Mutating an antibody against a Bacillus cereus group DNA-binding protein

The target, a DNA-binding protein from the Bacillus cereus group (residues unprefixed): MNIQLEPSDIDVIVETIVGKLYEKLAPQMVELIGDLMQPDELLDKQRVYKEVFNCTATTFEDLYYSRPDFPVFDPGVRPDGSKAKLRFSRKAIEKWIAENGKTRSELF

The starting antibody Fv (heavy chain H:, light chain L:, each numbered sequentially): VH: QVQLQQSGAELSKPGASVKMSCKASGYTSTSLYIHWIKQRPGQGLEWIGYIDIYYGDTEYNQNFKDKATLTADKSSSTAYMELSSLTSEDSAVYYCARLRAGENYWGQGTTLTVSS VL: DIQLTQSPSSLAVSAGDNVTMSCKSSQSVLDILMNVDVLAWYQQKPGQSPKLLIYWASNRYSGVPDRFTGSGSGTDFTLTISRVQVEDLAIYYCHQSARGYTFGGGTKLEIK

A model of the two together, with the target as the first chain:
Amino acid sequence: MNIQLEPSDIDVIVETIVGKLYEKLAPQMVELIGDLMQPDELLDKQRVYKEVFNCTATTFEDLYYSRPDFPVFDPGVRPDGSKAKLRFSRKAIEKWIAENGKTRSELF
Amino acid sequence: QVQLQQSGAELSKPGASVKMSCKASGYTSTSLYIHWIKQRPGQGLEWIGYIDIYYGDTEYNQNFKDKATLTADKSSSTAYMELSSLTSEDSAVYYCARLRAGENYWGQGTTLTVSS
Amino acid sequence: DIQLTQSPSSLAVSAGDNVTMSCKSSQSVLDILMNVDVLAWYQQKPGQSPKLLIYWASNRYSGVPDRFTGSGSGTDFTLTISRVQVEDLAIYYCHQSARGYTFGGGTKLEIK
């Protein structure tokens, strides 16, 4: 029994290409969409250095918060003149880490 | 620039409480973590905890969590430490300090003597 | 908690000598993301508050003479004082702020 190629049937070629692209890209696209669809979380400063960086307040100020591009939301002064607390986007910080960290995985 | 001025020496009895202060001046940043460090006579340095003067956030050494209470008054840029249930083990010099790599300043120390 | 063990506990030297003292941590004090050992050295002269000498293992604080040198990485750190002077009489403490806040027990330097 011979396998016949359908020479005039572009649908077979397209389906094969789409199928292979889907197999290669779908896991990456599912992960990306999942990341984009997850709600962001606004953290206070203490949660940032304890939960995200697992460091002390001193280390956080010296190595991370001191950097002028470190992501922070400063709501400014409230209408009553008081200063609102600083807020930190978890997603913005995670993006900042990916772009600025010199992390080397030291599994040795 | 930044100066940390501590309150004067204290003489107390066992079982009492004492509250000491640390006033920051020359301060220009919007966040100031003030650390407290204990040093008994002839002994090393022991970290007690810190307070952010502006936001009131605190962290304590577990050994001091039932001994020390840190508060602040942001209008006067003053940090306070209250020590409760005093014993002779609490007789020490207590420092307040800014411990950053670029901004390292220590107060002159407050001597506490607890005598029966 | 990270423990810091300093050695020797004391030493006495003549002015002009070179001295070396050790600080060993029970765990790494490295901040992996920024590749910085968060280890400091303080000098406390008799009757005075501590003063920062070295931060991040090897950086001299402002105004510190270059005869003070910090070195080491990971868990093993060294303070070296070249050509010791009489005013260097002090207790030297290492300190870490990578995880919690810990001081070593100190090394007392005496000048004969």
């Amino acid at each position: 029994m011979n396998i016949q190629l359908e020479p005039s049937d572009i649908d077979v070629i397209v389906e094969t290409i789409v199928g292979k692209l889907y197999e290669k890209l779908a896991p990456q696209m599912v992960e990306l969409i999942g990341d984009l669809m997850q709600p962001d979380e606004l953290l206070d400063k203490q949660r940032v250095y304890k939960e995200v960086f697992n460091c002390t307040a001193t280390t956080f100020e010296d190595l991370y918060y001191s950097r002028p591009d470190f992501p922070v939301f400063d709501p400014g002064v409230r209408p009553d003149g008081s200063k609102a607390k600083l807020r930190f986007s978890r997603k913005a910080i995670e993006k900042w880490i990916a772009e600025n960290g010199k992390t080397r995985s030291e599994l040795f | 620039q930044v100066q940390l001025q501590q309150s004067g020496a204290e003489l107390s009895k066992p079982g009492a409480s004492v509250k000491m202060s640390c006033k920051a001046s020359g301060y220009t940043s919007t966040s100031l973590y003030i650390h407290w460090i204990k040093q008994r006579p002839g002994q090393g340095l022991e970290w007690i905890g810190y307070i952010d003067i502006y936001y009131g956030d605190t962290e304590y050494n577990q050994n001091f969590k039932d001994k020390a209470t840190l508060t602040a008054d942001k209008s006067s840029s003053t940090a306070y430490m209250e020590l409760s249930s005093l014993t002779s083990e609490d007789s020490a010099v207590y420092y307040c300090a800014r411990l950053r790599a670029g901004e390292n300043y220590w107060g002159q120390g407050t001597t506490l003597t607890v005598s029966s | 908690d990270i423990q810091l063990t300093q050695s020797p506990s004391s030493l006495a030297v003549s002015a002009g000598d070179n001295v070396t003292m050790s600080c060993k941590s029970s765990q790494s004090v490295l901040d992996i993301l920024m590749n910085v050992d968060v280890l400091a050295w303080y000098q406390q002269k008799p009757g005075q508050s501590p003063k920062l000498l070295i931060y991040w293992a090897s950086n001299r604080y402002s105004g510190v003479p270059d005869r003070f040198t910090g070195s080491g990485s990971g868990t093993d750190f060294t303070l070296t004082i070249s050509r010791v002077q009489v005013e260097d009489l002090a207790i030297y403490y290492c300190h870490q702020s990578a995880r919690g806040y810990t001081f070593g027990g100190g090394t007392k330097l005496e000048i004969k």

All structures and outcomes here are computed predictions, not measurements.

1. What do H:Thr58Arg, H:Glu59Pro and L:Ser97Ala do to the starting sequence? Prediction: Together they are expected to hurt. H:Thr58's backbone hydrogen bond to Gln46 disappears, as does H:Glu59's faint contact with Tyr49 and Lys50, though H:Asp57 gains bonds to Gln46 and Tyr49. L:Ala97 keeps the serine's backbone bonds to Thr56 and Thr59, so the cost may lie in CDR-H2, where proline restricts the backbone.

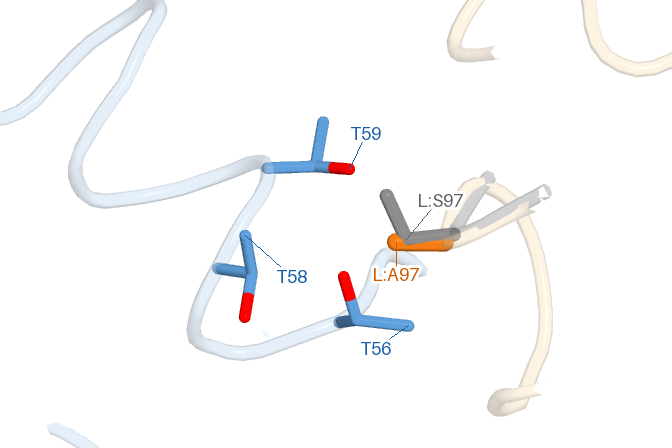
L:Ser97Ala beside Thr56, Thr58 and Thr59, with the old side chain gray, the new one orange and target residues blue. In every panel, a dashed line is a polar contact in that particular model; a bond that most other predictions lack is treated as absent in the text.

2. How does the design with H:Tyr50Asn and L:Val36Ala fare? Prediction: The modelled interaction barely changes, and the parent sequence stays. The short asparagine in CDR-H2 loses tyrosine's hydrogen bond to Tyr49 and its packing against Ala57, while L:Ala36 still meets Leu63. A new salt bridge from H:Asp52 to Lys45 may offset the losses.

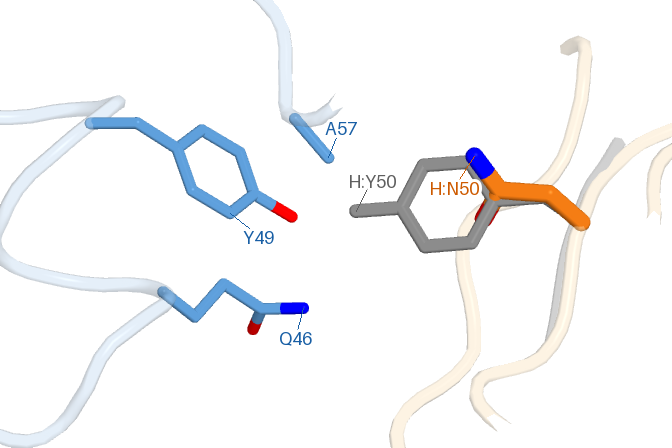
H:Tyr50Asn with target Gln46, Tyr49 and Ala57.

3. What happens with L:Leu33Tyr and L:Val38Asp? Prediction: The modelled interaction gets weaker. In CDR-L1, tyrosine keeps leucine's contacts with Phe53, Tyr64 and Ile97, and L:Asp38 turns a marginal contact with Thr59 into a hydrogen bond. The contacts do not explain the decline, though partly burying a charge could cost more than that bond returns.

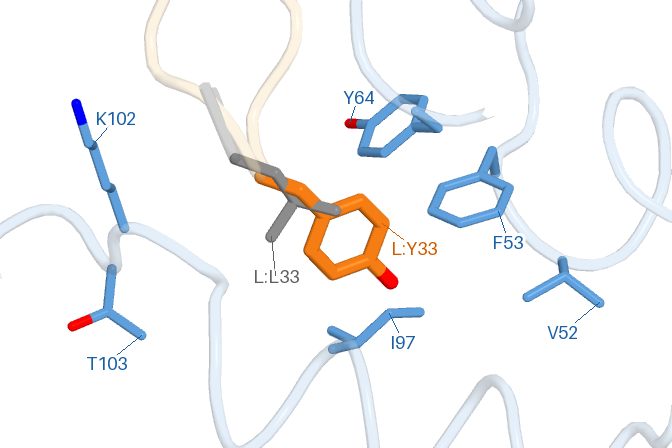
L:Leu33Tyr among target Phe53, Tyr64, Ile97 and Lys102.

4. What is the effect of H:Ser31Tyr? Prediction: This mutation is expected to help, and the design becomes the parent sequence. The CDR-H1 serine only hydrogen-bonded to Lys45, whereas tyrosine lies against Lys45 and Leu86 and bonds to the Leu86 backbone. Nearby, H:Tyr54 and H:Tyr55 gain bonds to the backbone of the Lys83–Ala84 stretch. The longer side chain seems to help anchor this target loop.

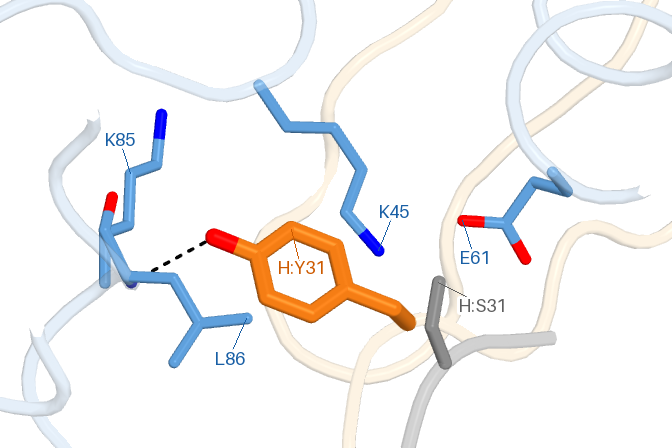
H:Ser31Tyr with target Lys45, Glu61, Lys85 and Leu86.

5. What follows from H:Ser29Ala, H:Tyr31Phe and H:Tyr50Arg? Prediction: The modelled interaction gets much weaker. Phenylalanine touches Lys45, Phe60, Glu61, Tyr65 and Leu86 but has no hydroxyl for the Leu86 backbone, and H:Tyr55 loses its bonds to Lys83 and Ala84. H:Arg50 still bonds to Tyr49 but leaves Ala57, and H:29 makes no lasting contact either way. A loosened hold on the loop and a new positive charge are both possible causes.

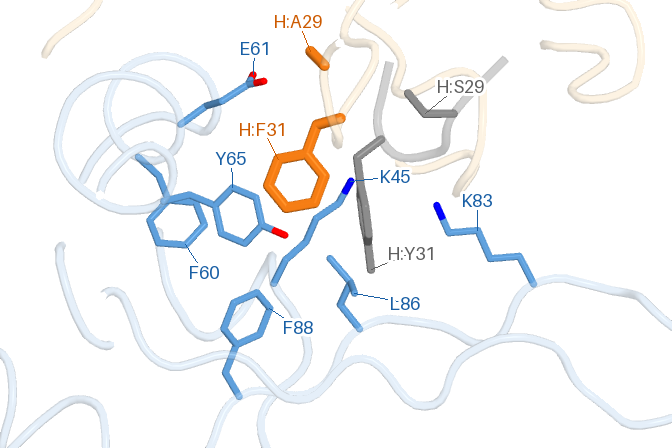
H:Tyr31Phe and H:Ser29Ala with target Lys45, Phe60, Glu61, Tyr65 and Leu86.

6. How do L:Ser97Lys and L:Gly100Arg in CDR-L3 compare with the parent sequence? Prediction: The pair is expected to hurt. Lysine keeps the backbone bonds to Thr56 and Thr59 and adds a salt bridge to Asp62, while arginine, like glycine, only grazes Thr56. However, H:Tyr55 loses its bond to Lys83 and H:Thr58 its bond to Gln46. The bulky cations may shift the antibody enough to outweigh the new bridge.

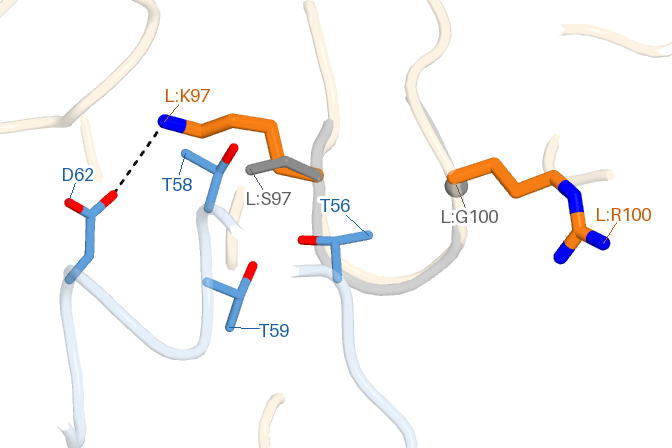
L:Ser97Lys and L:Gly100Arg with target Thr56, Thr58, Thr59 and Asp62.

7. What does L:Tyr101Gly do? Prediction: It is expected to hurt badly. This CDR-L3 tyrosine rested against Thr56 and Thr58 and hydrogen-bonded to Thr58 and the Ala57–Thr58 backbone. Glycine keeps none of this, and H:Tyr31 also loses its bond to Leu86. New heavy-chain bonds to Ala57, Thr58 and Lys45 evidently cannot replace a side chain that both covers the threonines and supplies a polar partner.

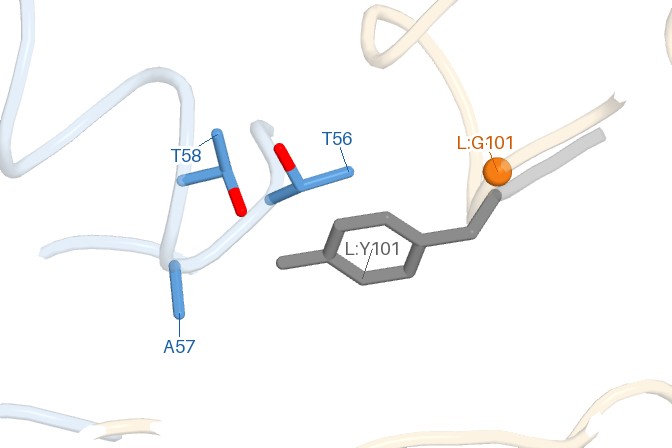
L:Tyr101Gly with target Thr56, Ala57 and Thr58.

8. What comes of combining H:Tyr50Phe, L:Arg99Thr and L:Gly100Asp? Prediction: The modelled interaction gets stronger, and all three carry forward. Phenylalanine stays against Ala57 but gives up the bond to Tyr49. H:Glu59 takes over that partner and forms a salt bridge with Lys50. L:Thr99 drops arginine's bond to the Asn54 backbone, and L:Asp100 only brushes Thr56. The new role of H:Glu59 may explain the gain, but no one mutation can be credited.

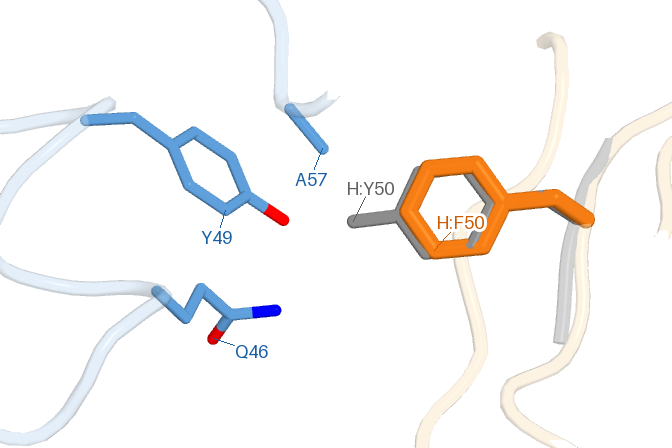
H:Tyr50Phe with target Gln46, Tyr49 and Ala57.

9. Where do H:Tyr31Asp, H:Tyr33Asp and L:Ile32Ser leave the design? Prediction: It ends up about level with the parent sequence, which is kept. H:Asp31 trades the Leu86 contacts for a salt bridge to Lys45, and H:Asp33 gives up packing against Ala57 and Glu61. Both aspartates sit near the like-charged Glu61, while L:32 stays out of contact. The bridge may compensate, but the contacts do not fully explain why losing these rings costs so little.

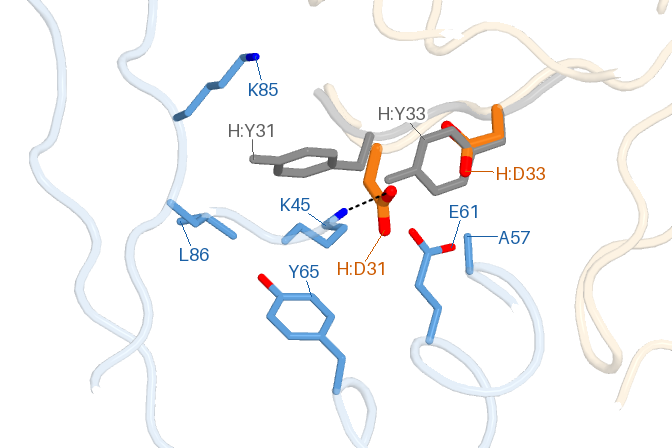
H:Tyr31Asp and H:Tyr33Asp with target Lys45, Ala57, Glu61 and Leu86.

10. Does H:Ala101Ile in CDR-H3 make a difference? Prediction: Little change is expected, and alanine stays. Isoleucine keeps the backbone bond to Asp62 and adds packing against it. A charged aspartate probably offers little reward for extra hydrophobic surface.

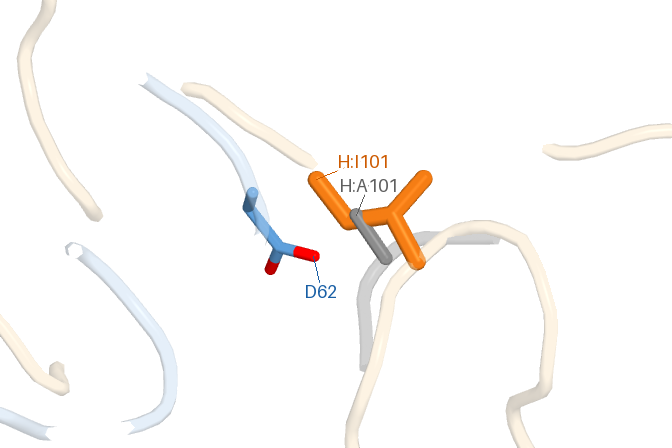
H:Ala101Ile beside target Asp62.

11. What about H:Asp52Leu together with L:Ala98Leu? Prediction: They are expected to help, and both join the parent sequence. H:52 has no lasting target contact before or after, and L:Leu98 keeps alanine's backbone bond to Thr56. The only new feature, H:Asp57 approaching the like-charged Asp44, looks unfavorable, so the contacts leave this gain unexplained.

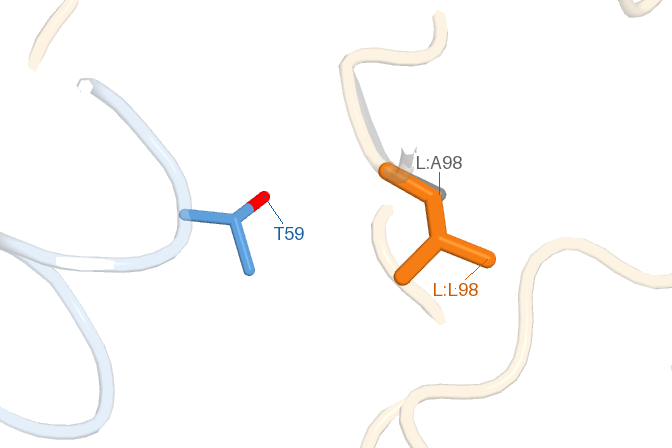
L:Ala98Leu near target Thr59.

12. How does L:Met34Arg in CDR-L1 fare? Prediction: The modelled interaction holds about steady, and methionine is retained. Methionine lay against Leu63, Tyr64, Arg67 and Trp96. Arginine keeps Leu63 and Tyr64, loses Trp96 and brings its charge near Arg67. Its long aliphatic stem may preserve the packing that matters most.

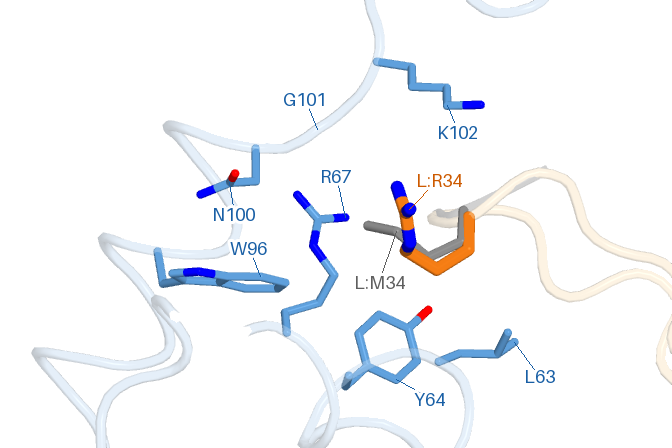
L:Met34Arg with target Leu63, Tyr64, Arg67 and Trp96.

13. What does L:Asp31Val change? Prediction: It is expected to be roughly neutral, so aspartate remains. Valine still meets Leu63 but loses the packing and hydrogen bond with Tyr64, while L:Leu33 slips off Phe53 and L:Met34 off Trp96. Removing a charge beside this hydrophobic patch may balance those losses.

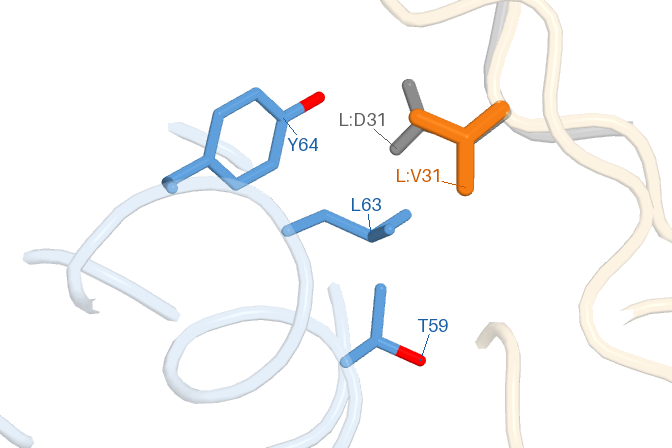
L:Asp31Val with target Thr59, Leu63 and Tyr64.

14. What is the result of L:Asn35Thr? Prediction: The modelled interaction is essentially unchanged, and the mutation is not kept. Neither small polar residue holds a contact with the target from this CDR-L1 position, which probably leaves little to gain or lose.

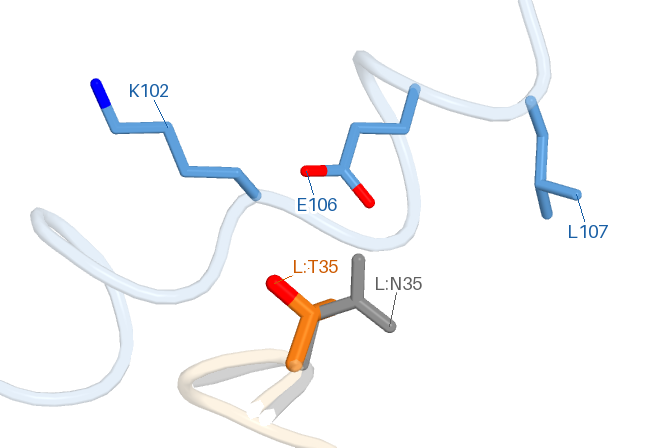
L:Asn35Thr with target Lys102, Glu106 and Leu107.

15. How do H:Tyr33Glu, L:Asp100Ser and L:Tyr101Ser perform together? Prediction: The modelled interaction gets weaker. H:Glu33 replaces packing against Ala57 and Glu61 with a like charge near Glu61, and L:100 still only skims Thr56. L:Ser101 loses all of tyrosine's contacts with Thr56 and Thr58. That loss is the likeliest cause, since glycine there hurt by itself, whereas design 9 tolerated an acid at H:33.

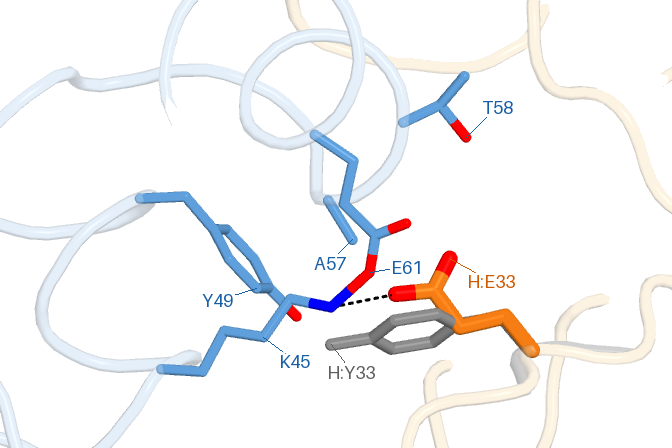
H:Tyr33Glu with target Lys45, Ala57, Thr58 and Glu61.

The best design overall is design 11, which carries H:Ser31Tyr, H:Tyr50Phe, H:Asp52Leu, L:Ala98Leu, L:Arg99Thr and L:Gly100Asp. Its modelled interaction is much stronger than the starting one, and its interface is predicted with confidence.

Its sequence: VH: QVQLQQSGAELSKPGASVKMSCKASGYTSTYLYIHWIKQRPGQGLEWIGFILIYYGDTEYNQNFKDKATLTADKSSSTAYMELSSLTSEDSAVYYCARLRAGENYWGQGTTLTVSS VL: DIQLTQSPSSLAVSAGDNVTMSCKSSQSVLDILMNVDVLAWYQQKPGQSPKLLIYWASNRYSGVPDRFTGSGSGTDFTLTISRVQVEDLAIYYCHQSLTDYTFGGGTKLEIK

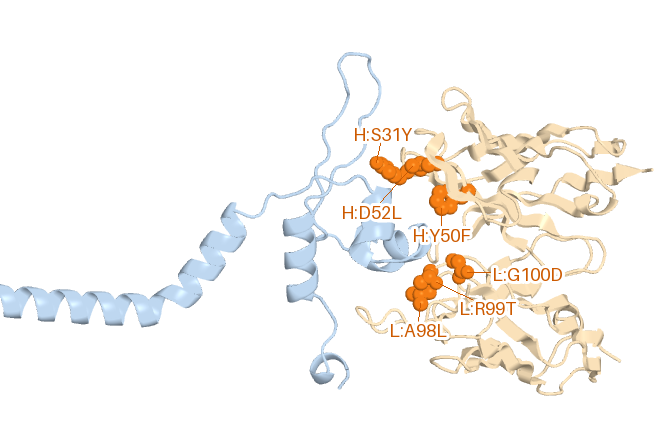
The whole final complex, with the target pale blue, the binder pale orange and side chains that differ from the start as orange spheres.

What does this target want from a binder? The predictions most clearly favor tyrosines that both pack and hydrogen-bond: L:Tyr101 at Thr56 and Thr58, and H:Tyr31 at Lys45 and Leu86, supported by H:Tyr54 and H:Tyr55 along Lys83–Lys85. The best model also has nonpolar side chains at H:50 against Ala57, and at L:33, L:34, L:36 and L:56 around the patch formed by Phe53, Leu63, Tyr64, Trp96 and Ile97, although some substitutions there are tolerated. Complementary charges pair H:Arg100 with Glu61 and Asp62, H:Glu59 with Lys50, and H:Asp57 with Lys85. L:97, L:98 and H:101 bind through their backbones.

Above all, the predictions argue against shrinking L:Tyr101. With less certainty, because the mutations came in groups, they also disfavor bulky cations at L:97 and L:100, arginine and proline at H:58 and H:59, L:Tyr33 with L:Asp38, and H:Phe31 with H:Arg50. An added salt bridge or extra packing does not by itself ensure a stronger predicted interaction.